# Mutating a nanobody against an enterococcal AraC effector-binding domain

The target was an AraC effector-binding domain-containing protein from Enterococcus, possibly represented by a single domain.

Target sequence: MNYKIEKKEAFGVIGYTQEITKIEKNENFYEISQFWSNLTEHNMNQLMSVADGTVQGILGVSNSNKNQQDSFNYMIGTNAQPQEINKEPWVHIQFPKSDWAVFECIGAISAGVTAIDETQPFEPNNLMKLKLQKSALWSDDSVAENTELSRVECYPLGDMEAKDYRCELWIPIKK

Starting nanobody, numbered sequentially along the chain: QVQLQESGGGLVQAGGSLRLSCAASGNTYGLFNMGWYRQAPGKEREFVAAIGFFGILKYADSVKGRFTISRDNAKNTVYLQMNSLKPEDTAVYYCASSSREYWGQGTQVTVSS

Predicted structure:
Amino acid sequence: MNYKIEKKEAFGVIGYTQEITKIEKNENFYEISQFWSNLTEHNMNQLMSVADGTVQGILGVSNSNKNQQDSFNYMIGTNAQPQEINKEPWVHIQFPKSDWAVFECIGAISAGVTAIDETQPFEPNNLMKLKLQKSALWSDDSVAENTELSRVECYPLGDMEAKDYRCELWIPIKK
Amino acid sequence: QVQLQESGGGLVQAGGSLRLSCAASGNTYGLFNMGWYRQAPGKEREFVAAIGFFGILKYADSVKGRFTISRDNAKNTVYLQMNSLKPEDTAVYYCASSSREYWGQGTQVTVSS
């Protein structure tokens, strides 16, 4: 499993949030998928209208609830300037300057699910498999996840169904 | 702006099959948020099937195991394969965005005894 270490400056994310239940301590991809699917073109246009261009794309942020083990808050958002804070219905999360492990996923975000057969139940795609590998960073002696910060999925604007579409998973780390 | 165009409806005998198509044009973001709905005369429009973000599929209980939703990424087209059709499947079938913001014009499916 290959990743790149990146130092990112502080950035803010604003967006729509939804509480997502966990399934056996794992992310509920069905609920996350439904959340994305329920956003309208109007919702997305409003969000992108305040994007500051610092980060290229739409962000999925998995904000863990330290006091609640059966759920977490998932955000669909964008990088935005601080003056956009507190605009309803959006919520704001601020990330400090931090080190990140950045993983690439290549392929359509639906790859491996819709084209298998007419009765195929859910099969994890590459991004989902990557999100399920909780211990991948622990095998690296120099790197540990920073559990005080949230994991971020970065979906660049463009054709998310292209064979060469690239998205990223950012996992905050401690050196 | 998304525009949706259904095709593939028609008359079929019970136990038969049909394949509906929904061609989407405009914003490609809308394709991963597509679903099928149907409306029988005198009834409310009801959910049939959807393909959502990540490509995760969802079906109404009444069609599960008989209908399959799928997508052709190259053609910006979503399909509904309908097998083992029953007279109660008779309805106008609509393609829609999952948010129900955009709708096609509908295609009639009639299943005879």

All structures and binding outcomes here were computed, and none was checked by experiment.

## Round 1

With p.Phe53Tyr and p.Phe54Asn in CDR2 and p.Ser99Gly and p.Tyr102Met in CDR3, predicted affinity fell, and the starting design remained the incumbent. The binder's Phe53 had rested against target Ser33, Trp36, Ile109 and Tyr155, and its Phe54 against Ile32, Ser33 and Met128. In CDR3, Ser99 had touched target Thr40, and Tyr102 had hydrogen-bonded to Glu41. The variant could not be placed reliably. Added polarity beside largely hydrophobic surfaces may have been costly, but no mutation was isolated.

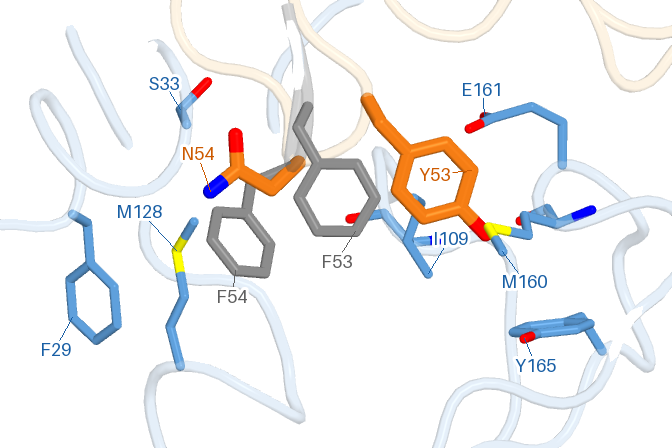
Mutations p.Phe53Tyr and p.Phe54Asn, overlaid on the earlier pose, with old side chains gray, new ones orange and target residues, including Ser33, Ile109 and Met128, blue. Only one of the repeated predictions is pictured each time, with dashes for its possible hydrogen bonds; the text follows the consensus of the predictions, so the two can differ.

## Round 2

The combination of p.Asn33Leu in CDR1 with p.Gly55Leu and p.Leu57Tyr in CDR2 was predicted to bind worse and was dropped. Leucine could not reproduce the side-chain hydrogen bonding available to binder Asn33, which had bonded to target Ser37. Binder Gly55 had grazed target Ser110 and Val113, where room may be limited, while Leu57 had no lasting partner. Without a dependable pose for the variant, these explanations stayed tentative.

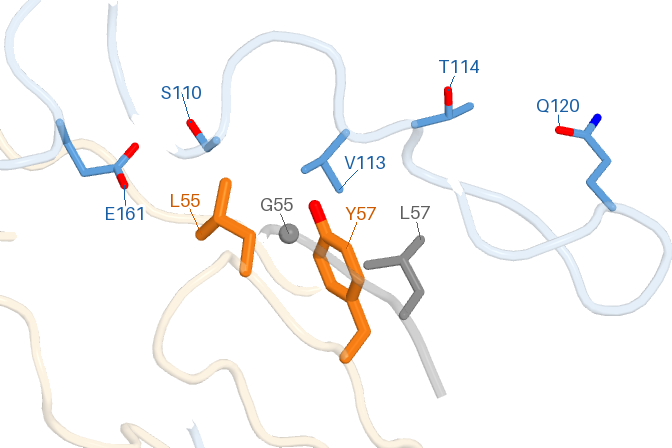
Mutations p.Leu57Tyr and p.Gly55Leu, with target Ser110, Val113 and Thr114.

## Round 3

Pairing p.Tyr29Lys in CDR1 with p.Leu57Phe was expected to hurt, so the incumbent stayed. Neither original residue had touched the target consistently, and the variant's placement was uncertain. The contacts did not explain this loss.

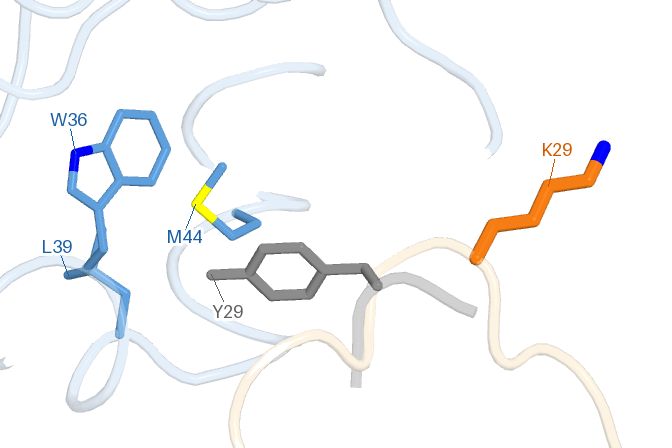
Mutation p.Tyr29Lys, superposed on the earlier pose, with target Trp36, Leu39 and Met44.

## Round 4

When p.Tyr29Phe, p.Asn33Arg, p.Leu57Ile and p.Ser99Phe were introduced together, predicted affinity decreased, and none was kept. Of the four original binder residues, only Asn33 and Ser99 had engaged the target, at Ser37 and Thr40. Both replacements were much larger and might have disturbed the fit, but no convincing pose emerged to test that idea.

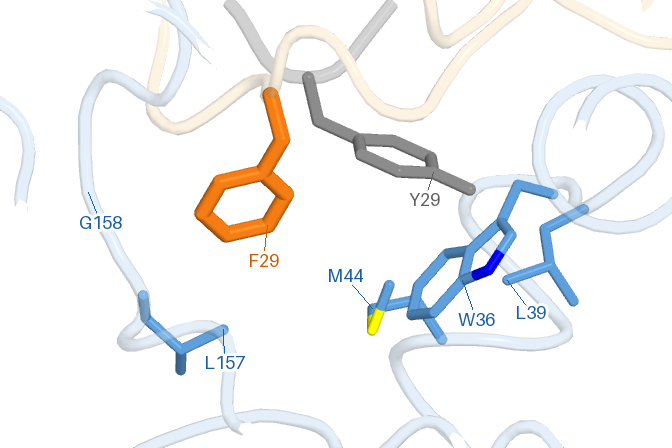
Mutation p.Tyr29Phe, with target Trp36, Leu39, Met44 and Leu157.

## Round 5

Mutations p.Gly55Val and p.Tyr102Arg were predicted to destabilize the complex and were discarded. Arginine might seem a natural partner for target Glu41, to which the binder's tyrosine had bonded, but the model gave no trustworthy arrangement to support a salt bridge. Valine also put a branched side chain where glycine had only skimmed target Ser110 and Val113.

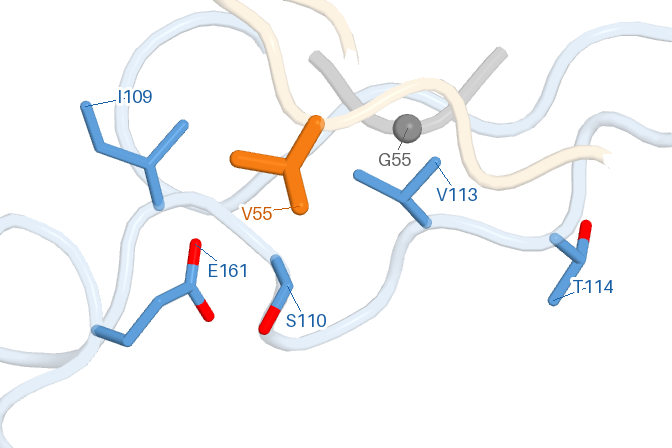
Mutation p.Gly55Val, with target Ile109, Ser110 and Val113.

## Round 6

A nanobody carrying p.Phe53Val and p.Gly55Ser was predicted to bind worse, leaving the incumbent unchanged. Its position on the target was unresolved. Valine probably could not span target Trp36, Ile109 and Tyr155 as the phenyl ring had. Even a small serine may also have restricted a backbone conformation that glycine allowed in CDR2.

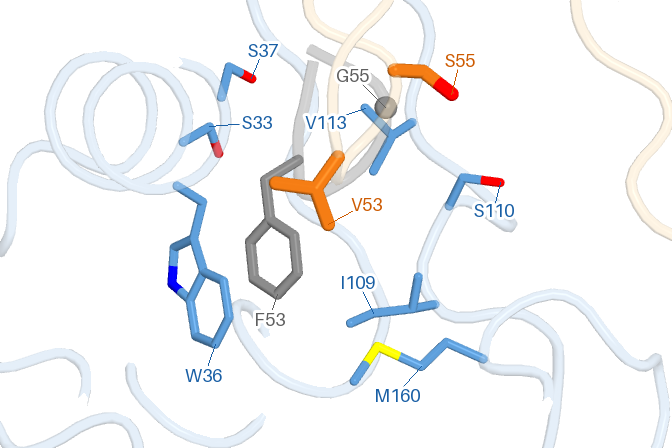
Mutations p.Phe53Val and p.Gly55Ser, with target Ser33, Trp36, Ile109 and Ser110.

## Round 7

For p.Thr28Ile in CDR1 with p.Gly52Asn and p.Gly55Val in CDR2, predicted affinity fell, and the set was rejected. Binder Thr28 had made no persistent contact, while Gly52 had lightly brushed Ser33 and Ser37 on the target helix. No reliable pose was found. Every replacement of Gly55 had now accompanied a loss, suggesting a need for glycine, though it was never mutated alone.

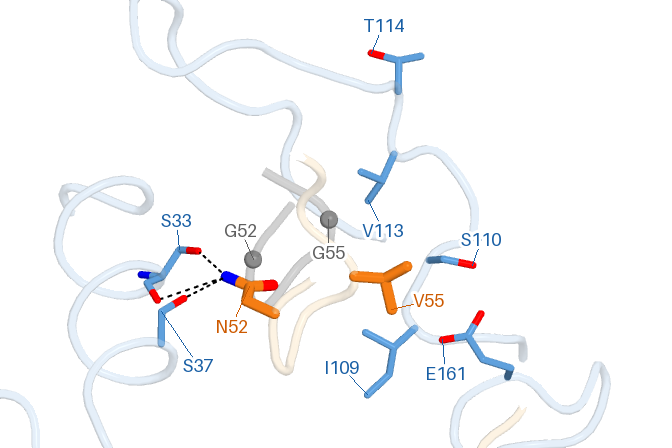
Mutations p.Gly55Val and p.Gly52Asn, with target Ser33, Ser37, Ser110 and Val113.

## Round 8

With p.Phe32Gly alone in CDR1, predicted affinity rose, and this variant became the incumbent. The phenylalanine had leaned on target Met160, whereas glycine held no contact. The gain appeared nearby, where binder Tyr29 now hydrogen-bonded to target Asn45 and lay against Asn45 and Met48. Removing the ring probably let CDR1 settle differently, trading its own contact for a more useful position of its neighbor.

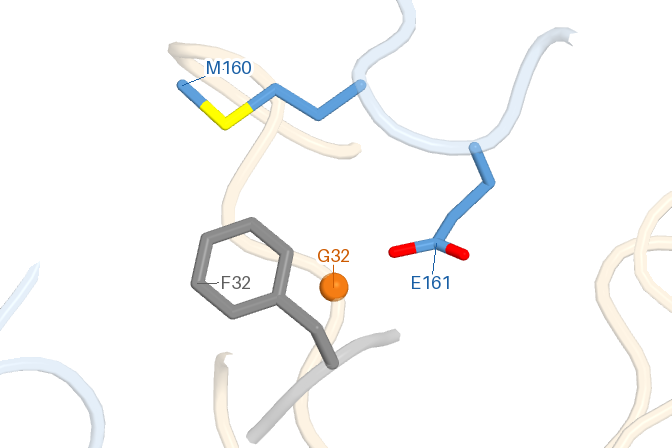
Mutation p.Phe32Gly, with target Met160 and Glu161.

## Round 9

Together, p.Ile56Leu and p.Lys58Thr in CDR2 and p.Arg100Glu in CDR3 were expected to hurt, and they were not retained. Binder Ile56 had reached target Phe29, Tyr30, Ser33 and Phe122, but leucine kept only Tyr30 and Ser33, suggesting that branching mattered here. Thr58 lost the lysine's faint contacts, and a salt bridge from binder Lys64 to target Asp117 disappeared. Neither residue at binder position 100 engaged the target.

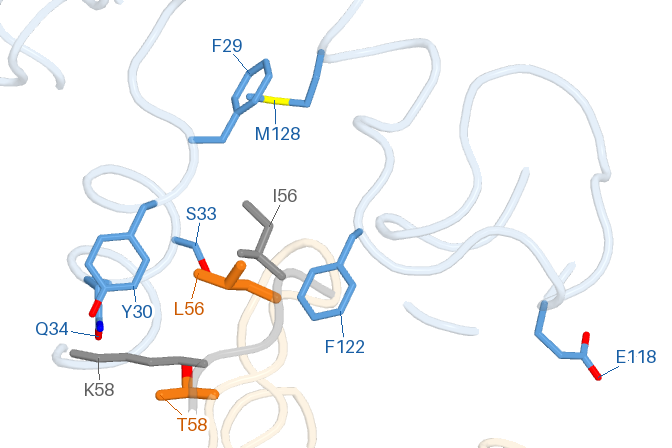
Mutations p.Ile56Leu and p.Lys58Thr, with target Phe29, Tyr30, Ser33 and Phe122.

## Round 10

Combining p.Leu31Ile in CDR1 with p.Gly52Val, p.Phe53Trp and p.Tyr59Gly in CDR2 made predicted affinity fall sharply, so the incumbent stood. Binder Leu31 had nestled against target Trp36, Met44 and Met160, and Tyr59 against Ile116. Phe53 had combined broad packing with backbone hydrogen bonds to target Ser33 and Ser37. The variant could not be docked with confidence. Enlarging positions 52 and 53 may have crowded the helix, and glycine left no ring to meet Ile116.

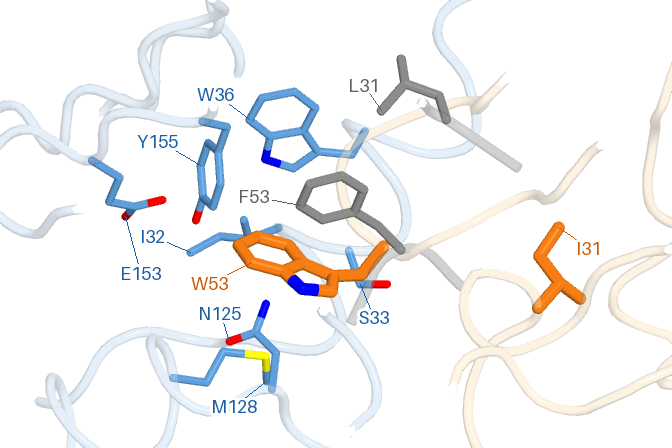
Mutations p.Phe53Trp and p.Leu31Ile, with target Ser33, Trp36 and Tyr155.

## Round 11

The CDR1 pair p.Thr28Lys and p.Leu31Phe was predicted to bind better and was carried forward. Binder Thr28 had simply touched target Glu41, whereas Lys28 formed a backbone hydrogen bond with it, so the lysine's charge was not clearly responsible. Phe31 kept the contact with target Met160 and reached the strand residue Ile58, though Trp36 and Met44 were not steady partners in this model. A longer hydrophobic side chain plausibly suited this recess. Elsewhere, binder Phe54 gained target Ile109, and Tyr102 lost its bond to Glu41.

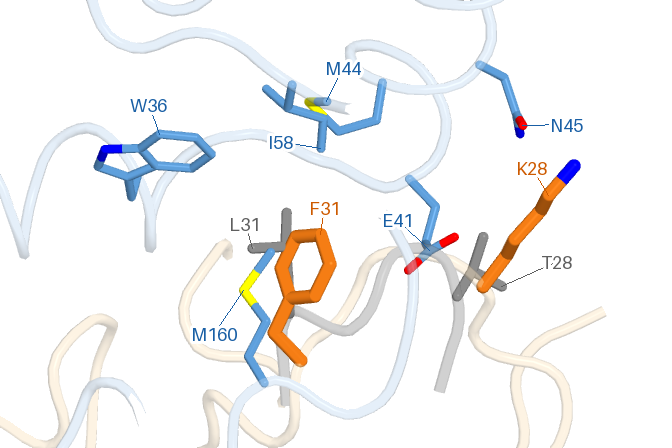
Mutations p.Leu31Phe and p.Thr28Lys, with target Trp36, Glu41, Ile58 and Met160.

## Round 12

Mutations p.Gly32Leu, p.Phe54Gly and p.Lys58Glu were predicted to stabilize the complex, giving a new incumbent. Binder Leu32 met target Leu39, Thr40 and Glu41, a different surface from the one the original phenylalanine had used. Glu58 hydrogen-bonded to target Tyr30 and Gln34, where lysine had only brushed Gln34. Binder Asn33 added bonds to target Ser37 and Asn38, including a backbone-to-backbone link with Ser37.

These gains apparently outweighed the losses. Gly54 gave up the ring's packing against target Ile32, Ser33, Ile109 and Met128. Binder Phe53 lost its backbone bond to Ser33, and Tyr29 and Arg71 lost packing against Asn45 and Glu161, respectively.

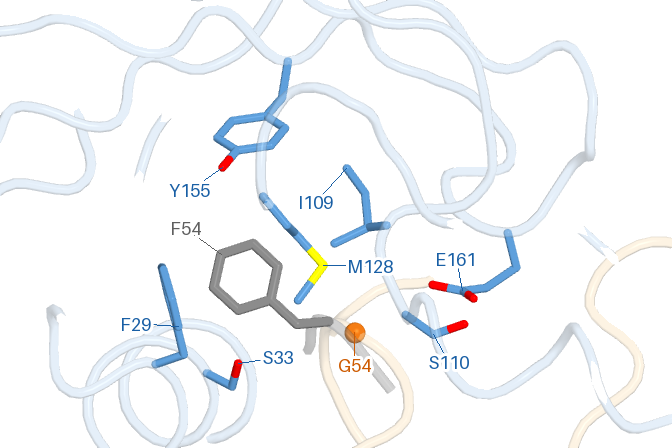
Mutation p.Phe54Gly, with target Ser33, Ile109, Ser110 and Met128.

## Round 13

With p.Gly30Ser, p.Asn33Arg and p.Met34Arg in CDR1, plus p.Arg100Glu, predicted affinity increased, and all four were adopted. Binder Ser30 just reached target Gly158. Arg33 kept the backbone link and packing with Ser37 but dropped the asparagine's other hydrogen bonds, and positions 34 and 100 made no stable contact.

The mutated residues' contacts therefore did not explain the gain, which may have been indirect. Framework Arg71 formed a salt bridge with target Glu161, and binder Ser98 bonded to the Leu39 backbone, although some packing around target Thr40 and Glu41 was lost. Both p.Asn33Arg and p.Arg100Glu had appeared in losing variants, so those rounds had not ruled them out.

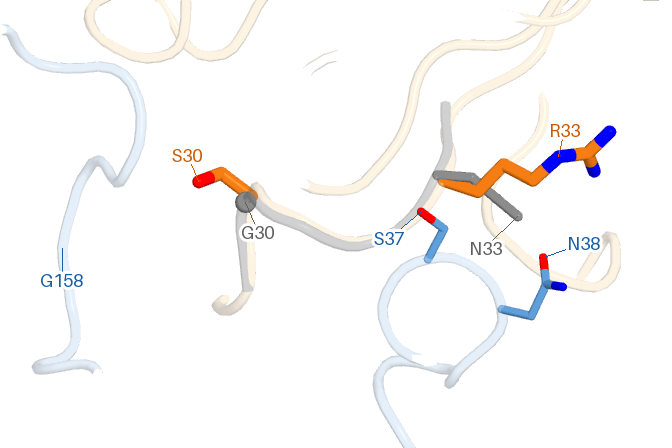
Mutations p.Asn33Arg and p.Gly30Ser, with target Ser37, Asn38 and Gly158.

## Round 14

The variant with p.Arg33Thr and p.Gly52Val was predicted to bind far worse and was set aside. Binder Thr33 hydrogen-bonded to target Ser37, but the backbone-to-backbone link was gone, and Val52 now pressed against that same serine. Binder Tyr29 lost its backbone bond to Glu41, Leu32 left Thr40, and Ile56 left Gln34. New bonds from binder Tyr29 and Ser30 to the backbones of Met44 and Gly158 did not compensate. Valine may have wedged the loops out of register, consistent with the losses accompanying every replacement of Gly52.

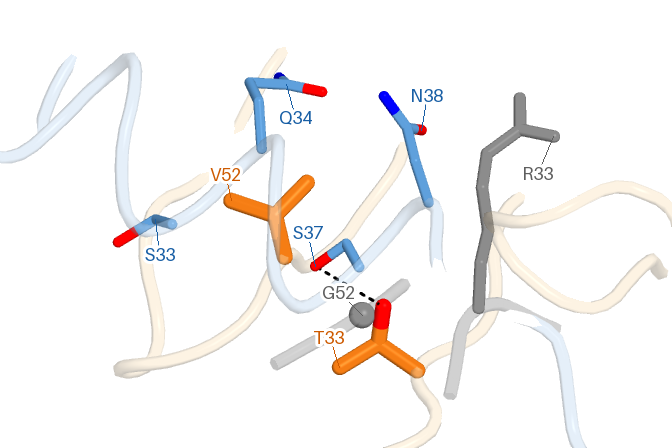
Mutations p.Arg33Thr and p.Gly52Val, with target Ser33, Gln34, Ser37 and Asn38.

## Round 15

Introducing p.Tyr29Lys and p.Ile56Phe decreased predicted affinity greatly, and the incumbent was retained. Lysine still hydrogen-bonded to target Asn45 but lost the tyrosine's packing against Met44, Met48 and Leu157 and its backbone bond to Glu41. A charged chain was probably a poor substitute for a ring on that hydrophobic patch. Binder Phe56 kept target Ser33 and Gln34 but lost Tyr30. Lys28 also lost its bond to target Glu41, and Leu32 slipped off Leu39 and Thr40.

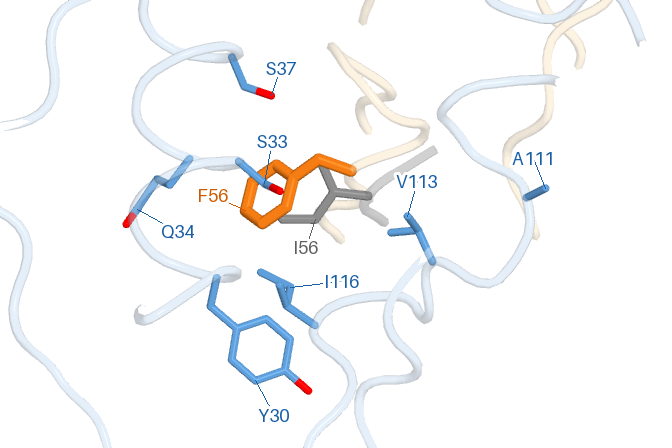
Mutation p.Ile56Phe, with target Tyr30, Ser33 and Gln34.

## What the predictions favor

The best design came from round 13 and included the mutations retained in rounds 8, 11 and 12, with leucine superseding glycine at position 32. It had a confidently modelled interface and was predicted to bind far better than the starting nanobody.

Final nanobody: QVQLQESGGGLVQAGGSLRLSCAASGNKYSFLRRGWYRQAPGKEREFVAAIGFGGILEYADSVKGRFTISRDNAKNTVYLQMNSLKPEDTAVYYCASSSEEYWGQGTQVTVSS

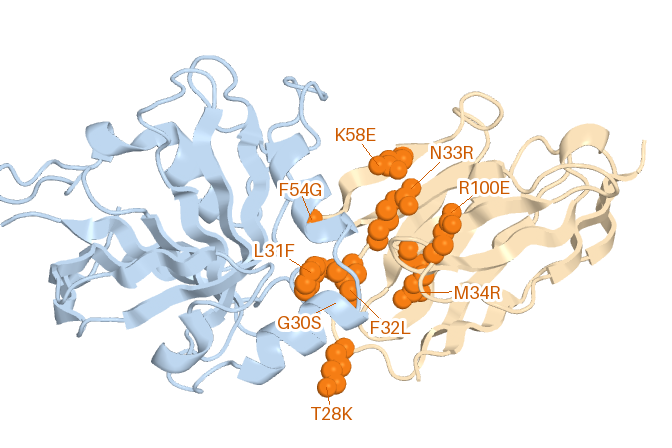
The final complex, with the target pale blue, the binder pale orange and side chains that differ from the start shown as orange spheres.

The predictions favored hydrophobic side chains around the target's helical stretch from Tyr30 to Met48. Binder Tyr29 covered Met44, Met48 and Leu157 while bonding to Asn45. In the final model, Phe31 met target Trp36, Met44, Ile58 and Met160, and Phe53 spanned Trp36, Ile109, Tyr155 and Met160. Aliphatic residues suited binder position 32, with leucine against Leu39 to Glu41, and position 56, with isoleucine against Tyr30, Ser33 and Gln34.

Polar contacts surrounded these anchors. Binder residues 28 and 29 made backbone bonds with target Glu41, residues 33 and 53 with Ser37, and Gly54 with Ala111. Binder Glu58 bonded to Gln34, while Ser98 and Glu101 engaged the target backbone between Ser37 and His42. Framework Arg71 and Asn73 met the acidic Glu161 and Asp159.

The predictions argued against side chains at binder Gly52 and Gly55, against replacing Tyr29, Phe53 or Ile56, and against the original phenylalanine at position 32. Only the removal of that phenylalanine was tested alone, so the other preferences remained inferences from combined mutations.